Designing an antibody against a DUF1311 protein

A methionine just past a glycine-rich loop marks this site on a DUF1311 domain-containing protein from Erythrobacteraceae. The binder is an antibody Fv. All structures and outcomes here are computed rather than measured, and real binding may differ.

Target sequence: MTILTSSLLMIAAAGSPSAACADPTTQADMNRCAGLDYEAADAELNRQWRITNDYMKAADASSRGMRGRTYAAVLLDAQRAWLKYRDTHCVSAGYQARGGSMQPMLVSMCRTRLTQERIEQLKQLTREGG

Starting design: VH: QVQLQQSGPGLVKPSGTLSLTCAVSGASTGDDDILSWVRQSPGRGLEWIGGILNGGPIGYSPSLKSRVTMSVDQPKNQFSLHLTSVTAADTAVYYCARTTWYSSYWGQGTLVTVSS VL: DIQLTQSPSSLSVSVGDRVTITCRASQAIGNSLAWYQQKPGKAPKLLLYAASNLESGVPSRFSGSGSGTDFTLTISSLQPEDFATYYCQHYDFFLFFGGGTKVEIK

Modelled complex:
């Protein structure tokens, strides 16, 4: 594998919400920084999804012979419905500033909030009291 | 009905800190509105100082950002302005404001004089 | 940074006159422009938002037009209570104000 690590490191470091997002001074900066916050939340969601999905697959392996839909199948249906809800609802949230330069910021903020709430819901599904 | 009531001292010594508080009634500081401070002087007109969107960004005017902070006290339904290292150029009427996309509400204004 | 240039800086007019005030933005701002009225010793009062939408309780003699960079506030027939200073303002997260137009009695 000879993929150029220096290019990947430069891109990853440049994508960090660093000093440029500590003190945004334009609406364009605000929009970009809100987008980065969403990207970070979405990446964390994908990580938690793998954890929760693996937990449900293990529950399926230890519940063979039970009738009805599997733990993993029900989880996947809920995740797909939630993804559609997030992306359509947050269009409505952005319409508070429809046509204005702040609209993309409101969309990204809504997506971040809903994604963070979903991460916590997925974590809760793997908790056993302690 | 949304109302904004300002409080804070009207006289500040040079190099001191200007501190003002805005109490909100009829709405919550935790809503999705922007909470702002604006000042007005004869030589500079209306000048935005900074704003807070709850659950979102805080931003300040580039010309003031090194000296300004804003904060929200949600239990008291108040937000505040602090401007450090003041000079005579900071003498102005200071307004708090709460805005939505289709409306705005302003405090009564506070004349702050920077003088020995 | 967005700069708003108002013209004129002052007007001497009579009751019943049509008043026109212009506001030019240094770059395109869509319709994200408000107009405010301010009387001495009072906070600014919102008249119009989104360039042309009247705020609740604002008389219909006030109207606004424009998009992009050029905006106009019109008072179709000036009333005695309309003698005031008028400001345009661009809004997103950041607020930018015009220099104001003082409308005073002739």
């Amino acid at each position: 594998m000879t993929i150029l690590t220096s290019s990947l490191l430069m891109i990853a470091a440049a994508g960090s919400p660093s000093a440029a997002c500590a003190d945004p001074t334009t609406q364009a900066d605000m929009n970009r920084c809100a987008g980065l916050d969403y990207e970070a939340a979405d990446a964390e969601l994908n990580r938690q999804w793998r954890i929760t999905n693996d937990y449900m697959k293990a529950a399926d392996a230890s519940s063979r012979g039970m009738r009805g839909r599997t733990y993993a199948a029900v989880l996947l249906d809920a995740q797909r419905a939630w993804l559609k809800y997030r992306d359509t609802h947050c269009v409505s949230a952005g319409y508070q500033a429809r046509g204005g330069s702040m609209q993309p910021m409101l969309v990204s903020m809504c997506r971040t909030r809903l994604t963070q709430e979903r991460i916590e819901q997925l974590k809760q599904l793997t908790r056993e009291g302690g | 009905q949304v109302q904004l009531q300002q409080s804070g001292p009207g006289l500040v010594k040079p190099s001191g800190t200007l501190s003002l508080t805005c109490a909100v009634s009829g709405a919550s500081t935790g809503d999705d509105d922007i909470l702002s401070w604006v000042r007005q002087s004869p030589g500079r007109g209306l000048e935005w100082i900074g704003g807070i969107l709850n659950g979102g960004p805080i931003g300040y005017s580039p010309s003031l950002k090194s000296r300004v902070t804003m904060s929200v006290d949600q239990p008291k339904n108040q937000f505040s302005l602090h401007l450090t290292s003041v000079t005579a150029a900071d003498t102005a009427v200071y307004y708090c404001a709460r805005t939505t996309w289709y409306s705005s509400y302003w405090g009564q204004g506070t004349l702050v004089t920077v003088s020995s | 940074d967005i700069q708003l240039t108002q013209s004129p800086s002052s007007l001497s007019v009579s009751v019943g006159d049509r008043v026109t005030i212009t506001c030019r933005a240094s770059q395109a701002i869509g319709n994200s422009l408000a107009w405010y009225q301010q009387k001495p010793g009072k906070a600014p009062k919102l008249l119009l938002y989104a360039a042309s939408n009247l705020e609740s309780g604002v008389p219909s003699r006030f109207s606004g037009s424009g998009s992009g960079t050029d905006f106009t506030l019109t008072i179709s027939s000036l009333q005695p209570e309309d003698f005031a200073t008028y400001y345009c303002q661009h809004y997103d997260f950041f607020l930018f104000f015009g220099g104001g137009t003082k409308v005073e009695i002739k």

Numbering is sequential along each chain. Binder residues carry VH or VL, and unprefixed residues, like that methionine, M102, are the target's. The baseline is the best design so far, initially the starting one.

Problem: Do G to H at VH position 59 and F to G at VL position 93 reduce affinity?

Solution: Yes, predicted affinity decreases. In the baseline, VH G59 in CDR-H2 grazes M30, while VL F93 in CDR-L3 rests against M30 and hydrogen-bonds to Q27 through its backbone. The variant cannot be placed reliably, so lost ring packing is only a possible cause.

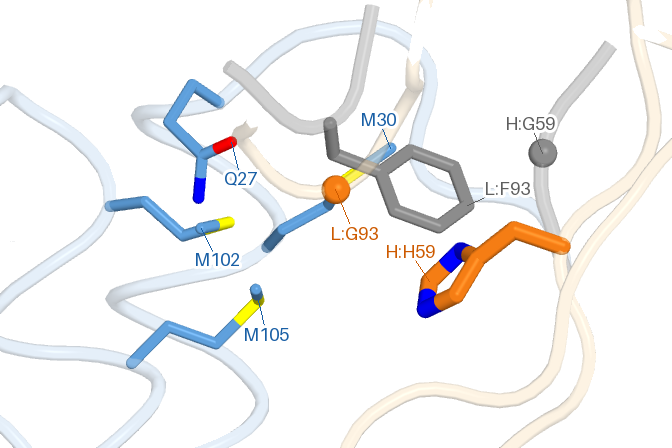
G to H at VH position 59 and F to G at VL position 93, with old side chains gray, new ones orange and target residues, including Q27 and M30, blue. The close-ups each come from a single predicted structure, whose polar contacts are dashed; the text follows the consensus of the predictions, so the two can differ.

Problem: Which binds more strongly, the baseline or a variant with F to S at VL position 93 and F to W at VL position 94?

Solution: The baseline is predicted to be stronger. Its neighboring phenylalanines share M30, and VL F94 also covers T25, T26 and Q27. Serine may offer too little nonpolar surface, or tryptophan too much bulk, but the variant's contacts are uncertain.

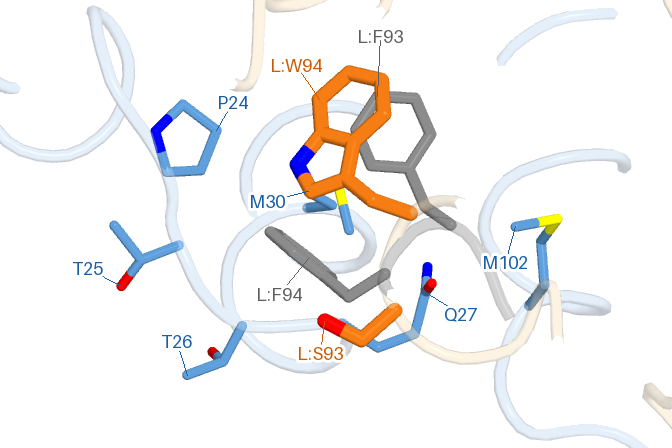
F to S at VL position 93 and F to W at VL position 94, near T25, Q27 and M30.

Problem: True or false: L to F at VH position 53 with F to G at VL position 94 weakens binding.

Solution: True, modelled binding weakens. VH L53 in CDR-H2 originally meets M109, and glycine leaves no side chain to cover T25 through Q27. Without a dependable bound structure, neither substitution can be singled out.

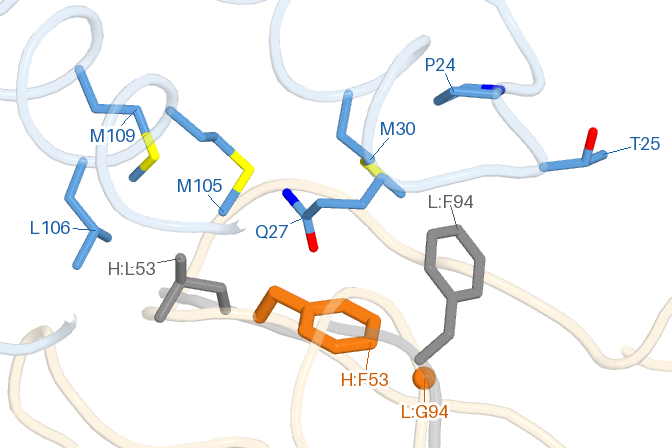
L to F at VH position 53 and F to G at VL position 94, overlaid on the baseline pose near M30 and M109.

Problem: I'm considering W to V at VH position 101, D to Q at VL position 92 and F to T at VL position 94. Is binding better or worse?

Solution: Worse; expected binding drops. VH W101 in CDR-H3 lies against Q96 and A97 and hydrogen-bonds to the Q96 backbone, while VL D92 touches Q27 and bonds to S101. Removing two aromatic side chains plausibly costs packing, though no trustworthy pose emerges.

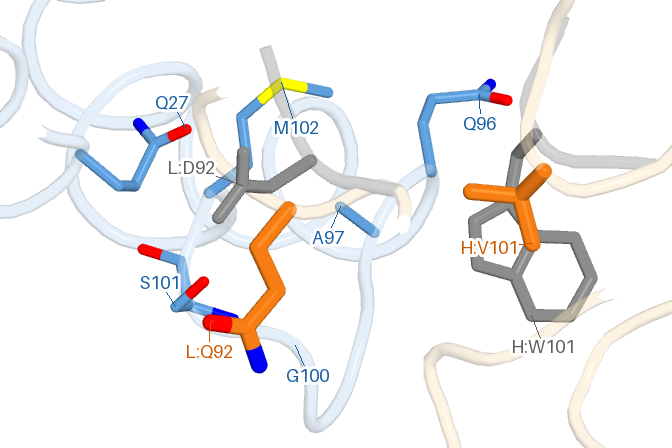
W to V at VH position 101 and D to Q at VL position 92, overlaid on the baseline pose near Q96 and S101.

Problem: Do D to Y at VH position 32 and P to Y at VH position 57 reduce affinity?

Solution: No, predicted affinity increases, and this becomes the baseline. VH D32 in CDR-H1 has no stable partner, whereas tyrosine reaches Q96, L106 and M109. In CDR-H2, VH Y57 keeps proline's contacts with M105 and M109, trades M30 for A34 and hydrogen-bonds to D37. The binder shifts, and VH D31 gains a salt bridge to R113. Tyrosine probably suits these helices because its ring covers nonpolar side chains while its hydroxyl can meet polar ones.

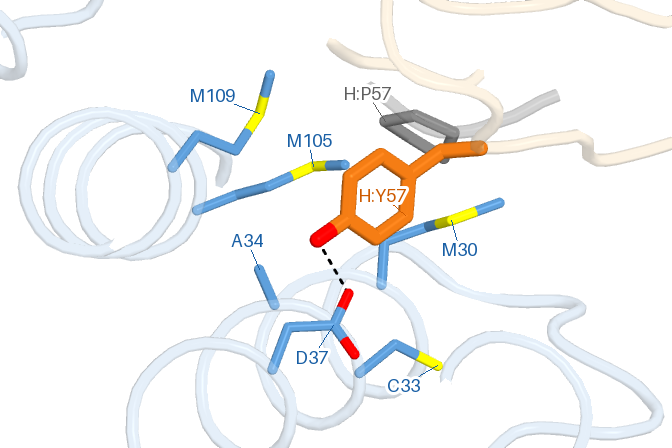
P to Y at VH position 57, near A34, D37, M105 and M109.

Problem: Rank W to Y at VH position 101 plus G to K at VL position 30 against the baseline.

Solution: The variant is predicted to be stronger, and both substitutions stay. The pose moves again. Tryptophan's contacts with Q96, M102 and L106 give way to tyrosine's with A97, G100 and M102, and the hydrogen bond moves from the backbone of Q96 to that of M102. The smaller ring may fit this loop better. VL position 30 in CDR-L1 only skims G99 either way.

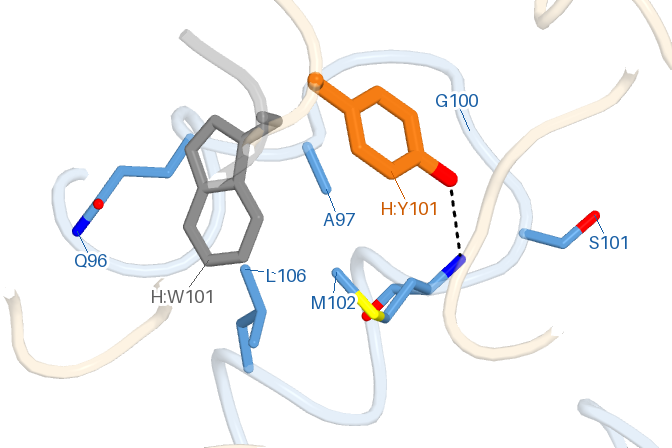
W to Y at VH position 101, near A97, G100 and M102.

Problem: True or false: N to W at VH position 54 with S to R at VL position 32 weakens binding.

Solution: True, computed binding weakens. VH N54 brushes M109, but tryptophan finds no lasting partner. Arginine presses against G100, which serine hardly reaches, while VH Y101 loses its packing against M102. Added bulk beside the loop may disturb that fit.

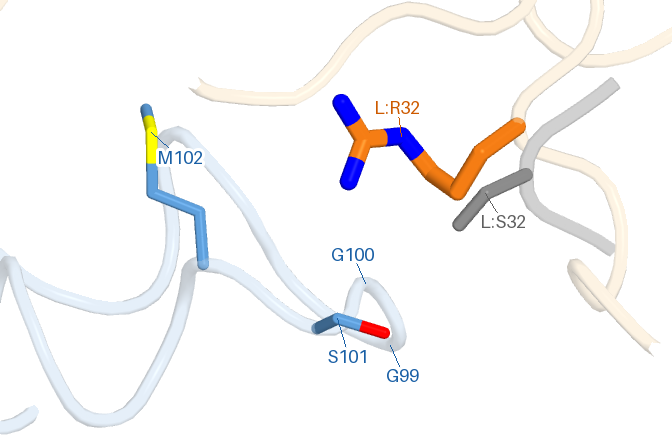
S to R at VL position 32, near G99 through M102.

Problem: Would ordering Y to W at VH position 32 with F to T at VL position 93 get me better or worse binding?

Solution: Far worse; predicted binding drops sharply. VH Y32 now lies among A93, Q96, L106 and M109 and hydrogen-bonds to R113. Tryptophan is larger and lacks the hydroxyl, while threonine removes the ring against M30. Either could matter, since the variant has no reliable placement.

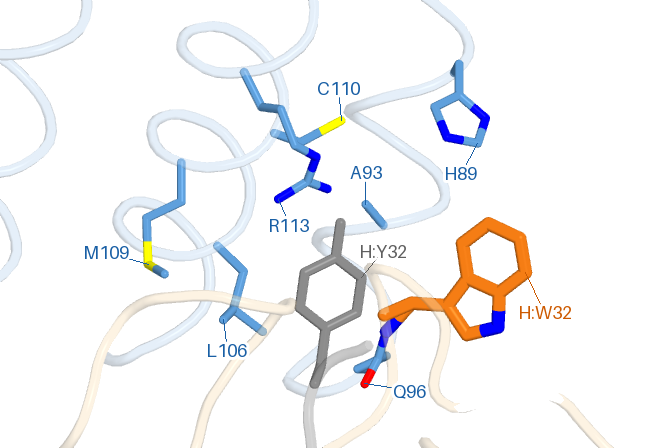
Y to W at VH position 32, near A93, L106, M109 and R113.

Problem: Do G to K at VH position 56 and Y to F at VH position 101 reduce affinity?

Solution: No, modelled affinity rises, and both carry forward. Lysine forms a salt bridge with D37 where glycine has no regular contact. Phenylalanine gives up G100 and the hydrogen bond, keeps A97 and M102, and adds Q96 and L106. VH N54 also settles against M109, and VL K30 against G99. Charge pairing and nonpolar packing may both contribute.

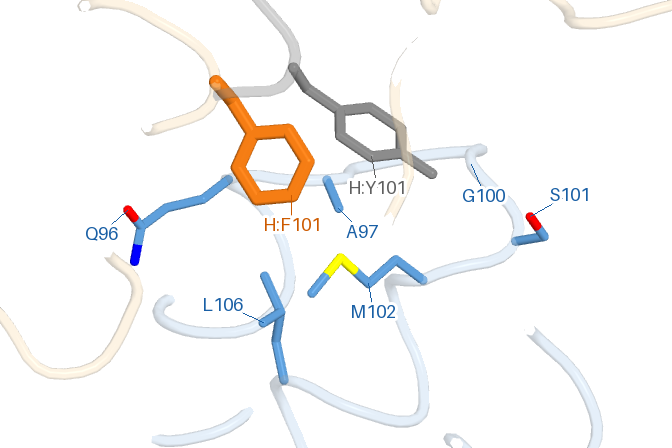
Y to F at VH position 101, near Q96, A97, M102 and L106.

Problem: Which is stronger, the baseline or a variant with F to Q at VH position 101, E to A at VL position 55 and Y to F at VL position 91?

Solution: The variant is predicted to be stronger and becomes the baseline. Glutamine surrenders the ring's packing and merely grazes Y95 through R98. However, VL F91 in CDR-L3 meets M102, where tyrosine makes no steady contact, so cover for that methionine may pass between chains. VL F93 gains M105, and VL K30 loses its packing against G99. VL position 55 in CDR-L2 stays off the interface, so contacts explain no effect there.

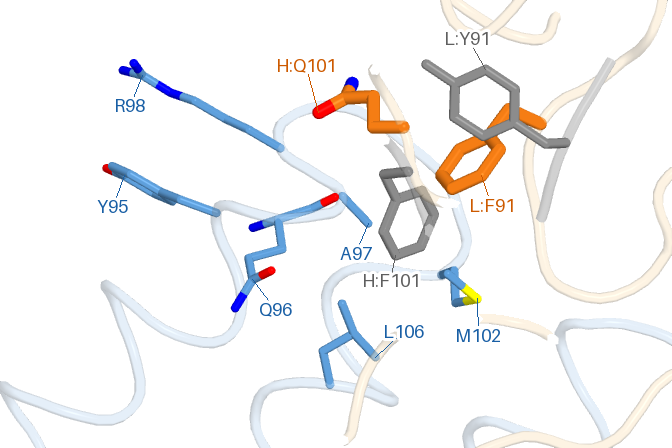
F to Q at VH position 101 and Y to F at VL position 91, near Q96, A97 and M102.

Problem: True or false: I to V at VH position 34, S to D at VL position 32 and F to L at VL position 93 together weaken binding.

Solution: True, expected binding weakens. Valine retains M102, and leucine retains Q27 and M30 but loses M105. VL D32 meets G100 and hydrogen-bonds to S101, while VL D92 loses its own S101 bond. The losses apparently outweigh the gains, even with VH Q101 newly engaging A97 and the R98 backbone.

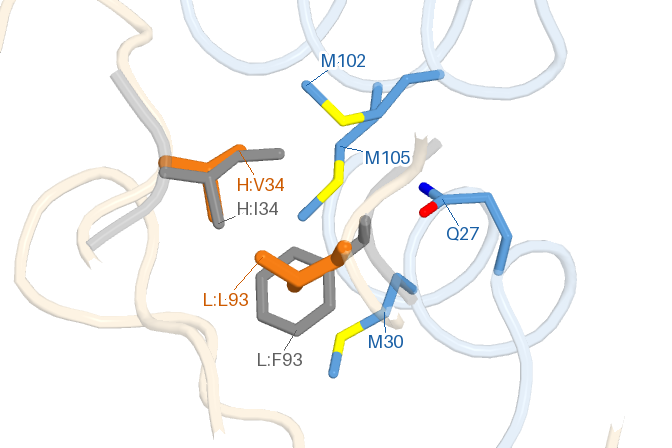
I to V at VH position 34 and F to L at VL position 93, near M30, M102 and M105.

Problem: I'm weighing S to D at VL position 32 with D to T at VL position 92. Is binding better or worse?

Solution: Worse; computed binding drops. Threonine keeps Q27, and hydrogen bonding to S101 passes to VL D32. VH Q101 gains A97, but VL F91 loses M102 and VL F93 loses M105, suggesting that the new polar contacts do not repay lost methionine packing.

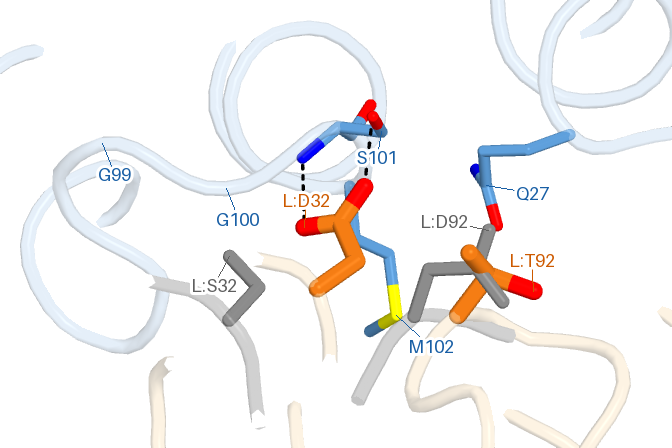
S to D at VL position 32 and D to T at VL position 92, near Q27 and S101.

Problem: Do G to A at VH position 59 and D to T at VL position 92 reduce affinity?

Solution: Yes, predicted affinity falls. Alanine adds only a glancing contact with P24. Threonine again keeps Q27 without the S101 bond, and VL F93 loses M105. Aspartate's hydrogen bond may help hold CDR-L3 in place.

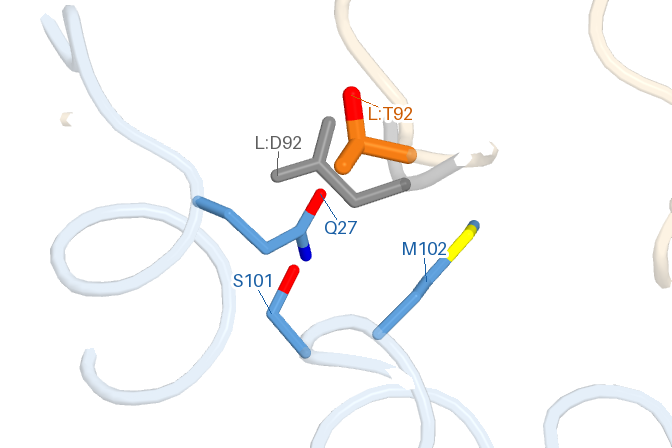
D to T at VL position 92, near Q27, S101 and M102.

Problem: Rank I to V at VH position 34, N to D at VH position 54 and D to T at VL position 92, together, against the baseline.

Solution: The baseline is expected to bind more strongly. Valine keeps M102, and VH D54 keeps M109 while adding a salt bridge to R113. VH L53, VH Y57 and VH Q101 gain packing against M102, D37 and Q96, respectively. Yet VL T92 loosens from Q27 and S101, and VL F93 loses M105, which may cost more.

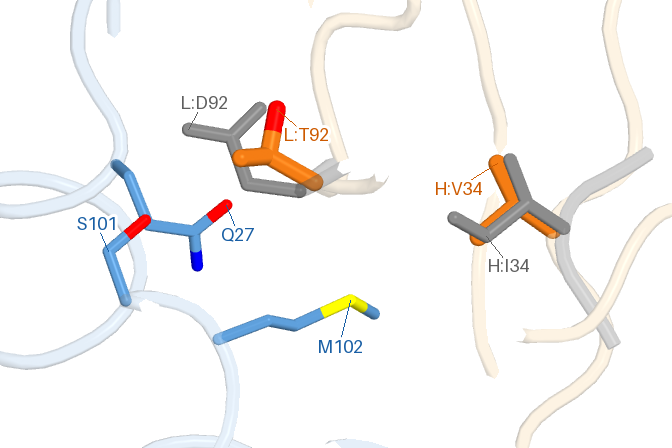
I to V at VH position 34 and D to T at VL position 92, near Q27, S101 and M102.

The best design comes from round ten. It is predicted to bind far better than the start, with moderate confidence in its interface. It carries VH Y32, VH K56, VH Y57, VH Q101, VL K30, VL A55 and VL F91.

Final design: VH: QVQLQQSGPGLVKPSGTLSLTCAVSGASTGDYDILSWVRQSPGRGLEWIGGILNGKYIGYSPSLKSRVTMSVDQPKNQFSLHLTSVTAADTAVYYCARTTQYSSYWGQGTLVTVSS VL: DIQLTQSPSSLSVSVGDRVTITCRASQAIKNSLAWYQQKPGKAPKLLLYAASNLASGVPSRFSGSGSGTDFTLTISSLQPEDFATYYCQHFDFFLFFGGGTKVEIK

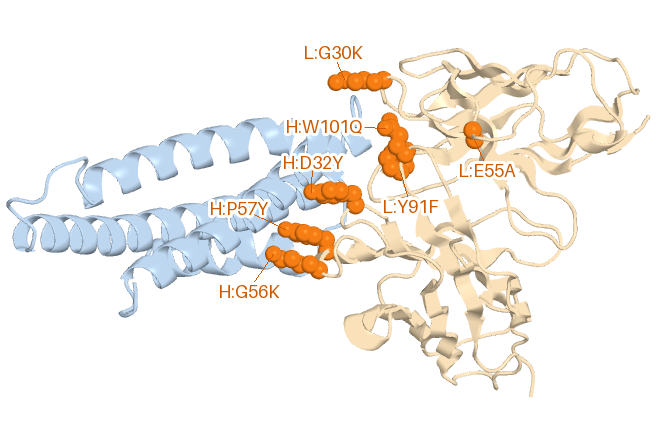
The final complex, with the target pale blue, the binder pale orange and side chains that differ from the start as orange spheres.

The predictions favor nonpolar cover for the target's methionines: VH I34 and VL F91 on M102, VH Y32, VH L53 and VH Y57 across the M105 and M109 surface, and VL F93 and VL F94 on M30. Around these, they favor complementary polar partners: VH D31 for R113, VH K56 for D37, VH K65 for D23 and VL D92 for S101. VH position 101 seems able to do without a ring when VL F91 is present.

Every round combines substitutions, so individual effects remain inferences. Still, the predictions disfavor every variant that replaces VL D92, VL F93 or VL F94, or enlarges VH G59 or VL S32. They argue against gaining a hydrogen bond or salt bridge at the expense of methionine packing.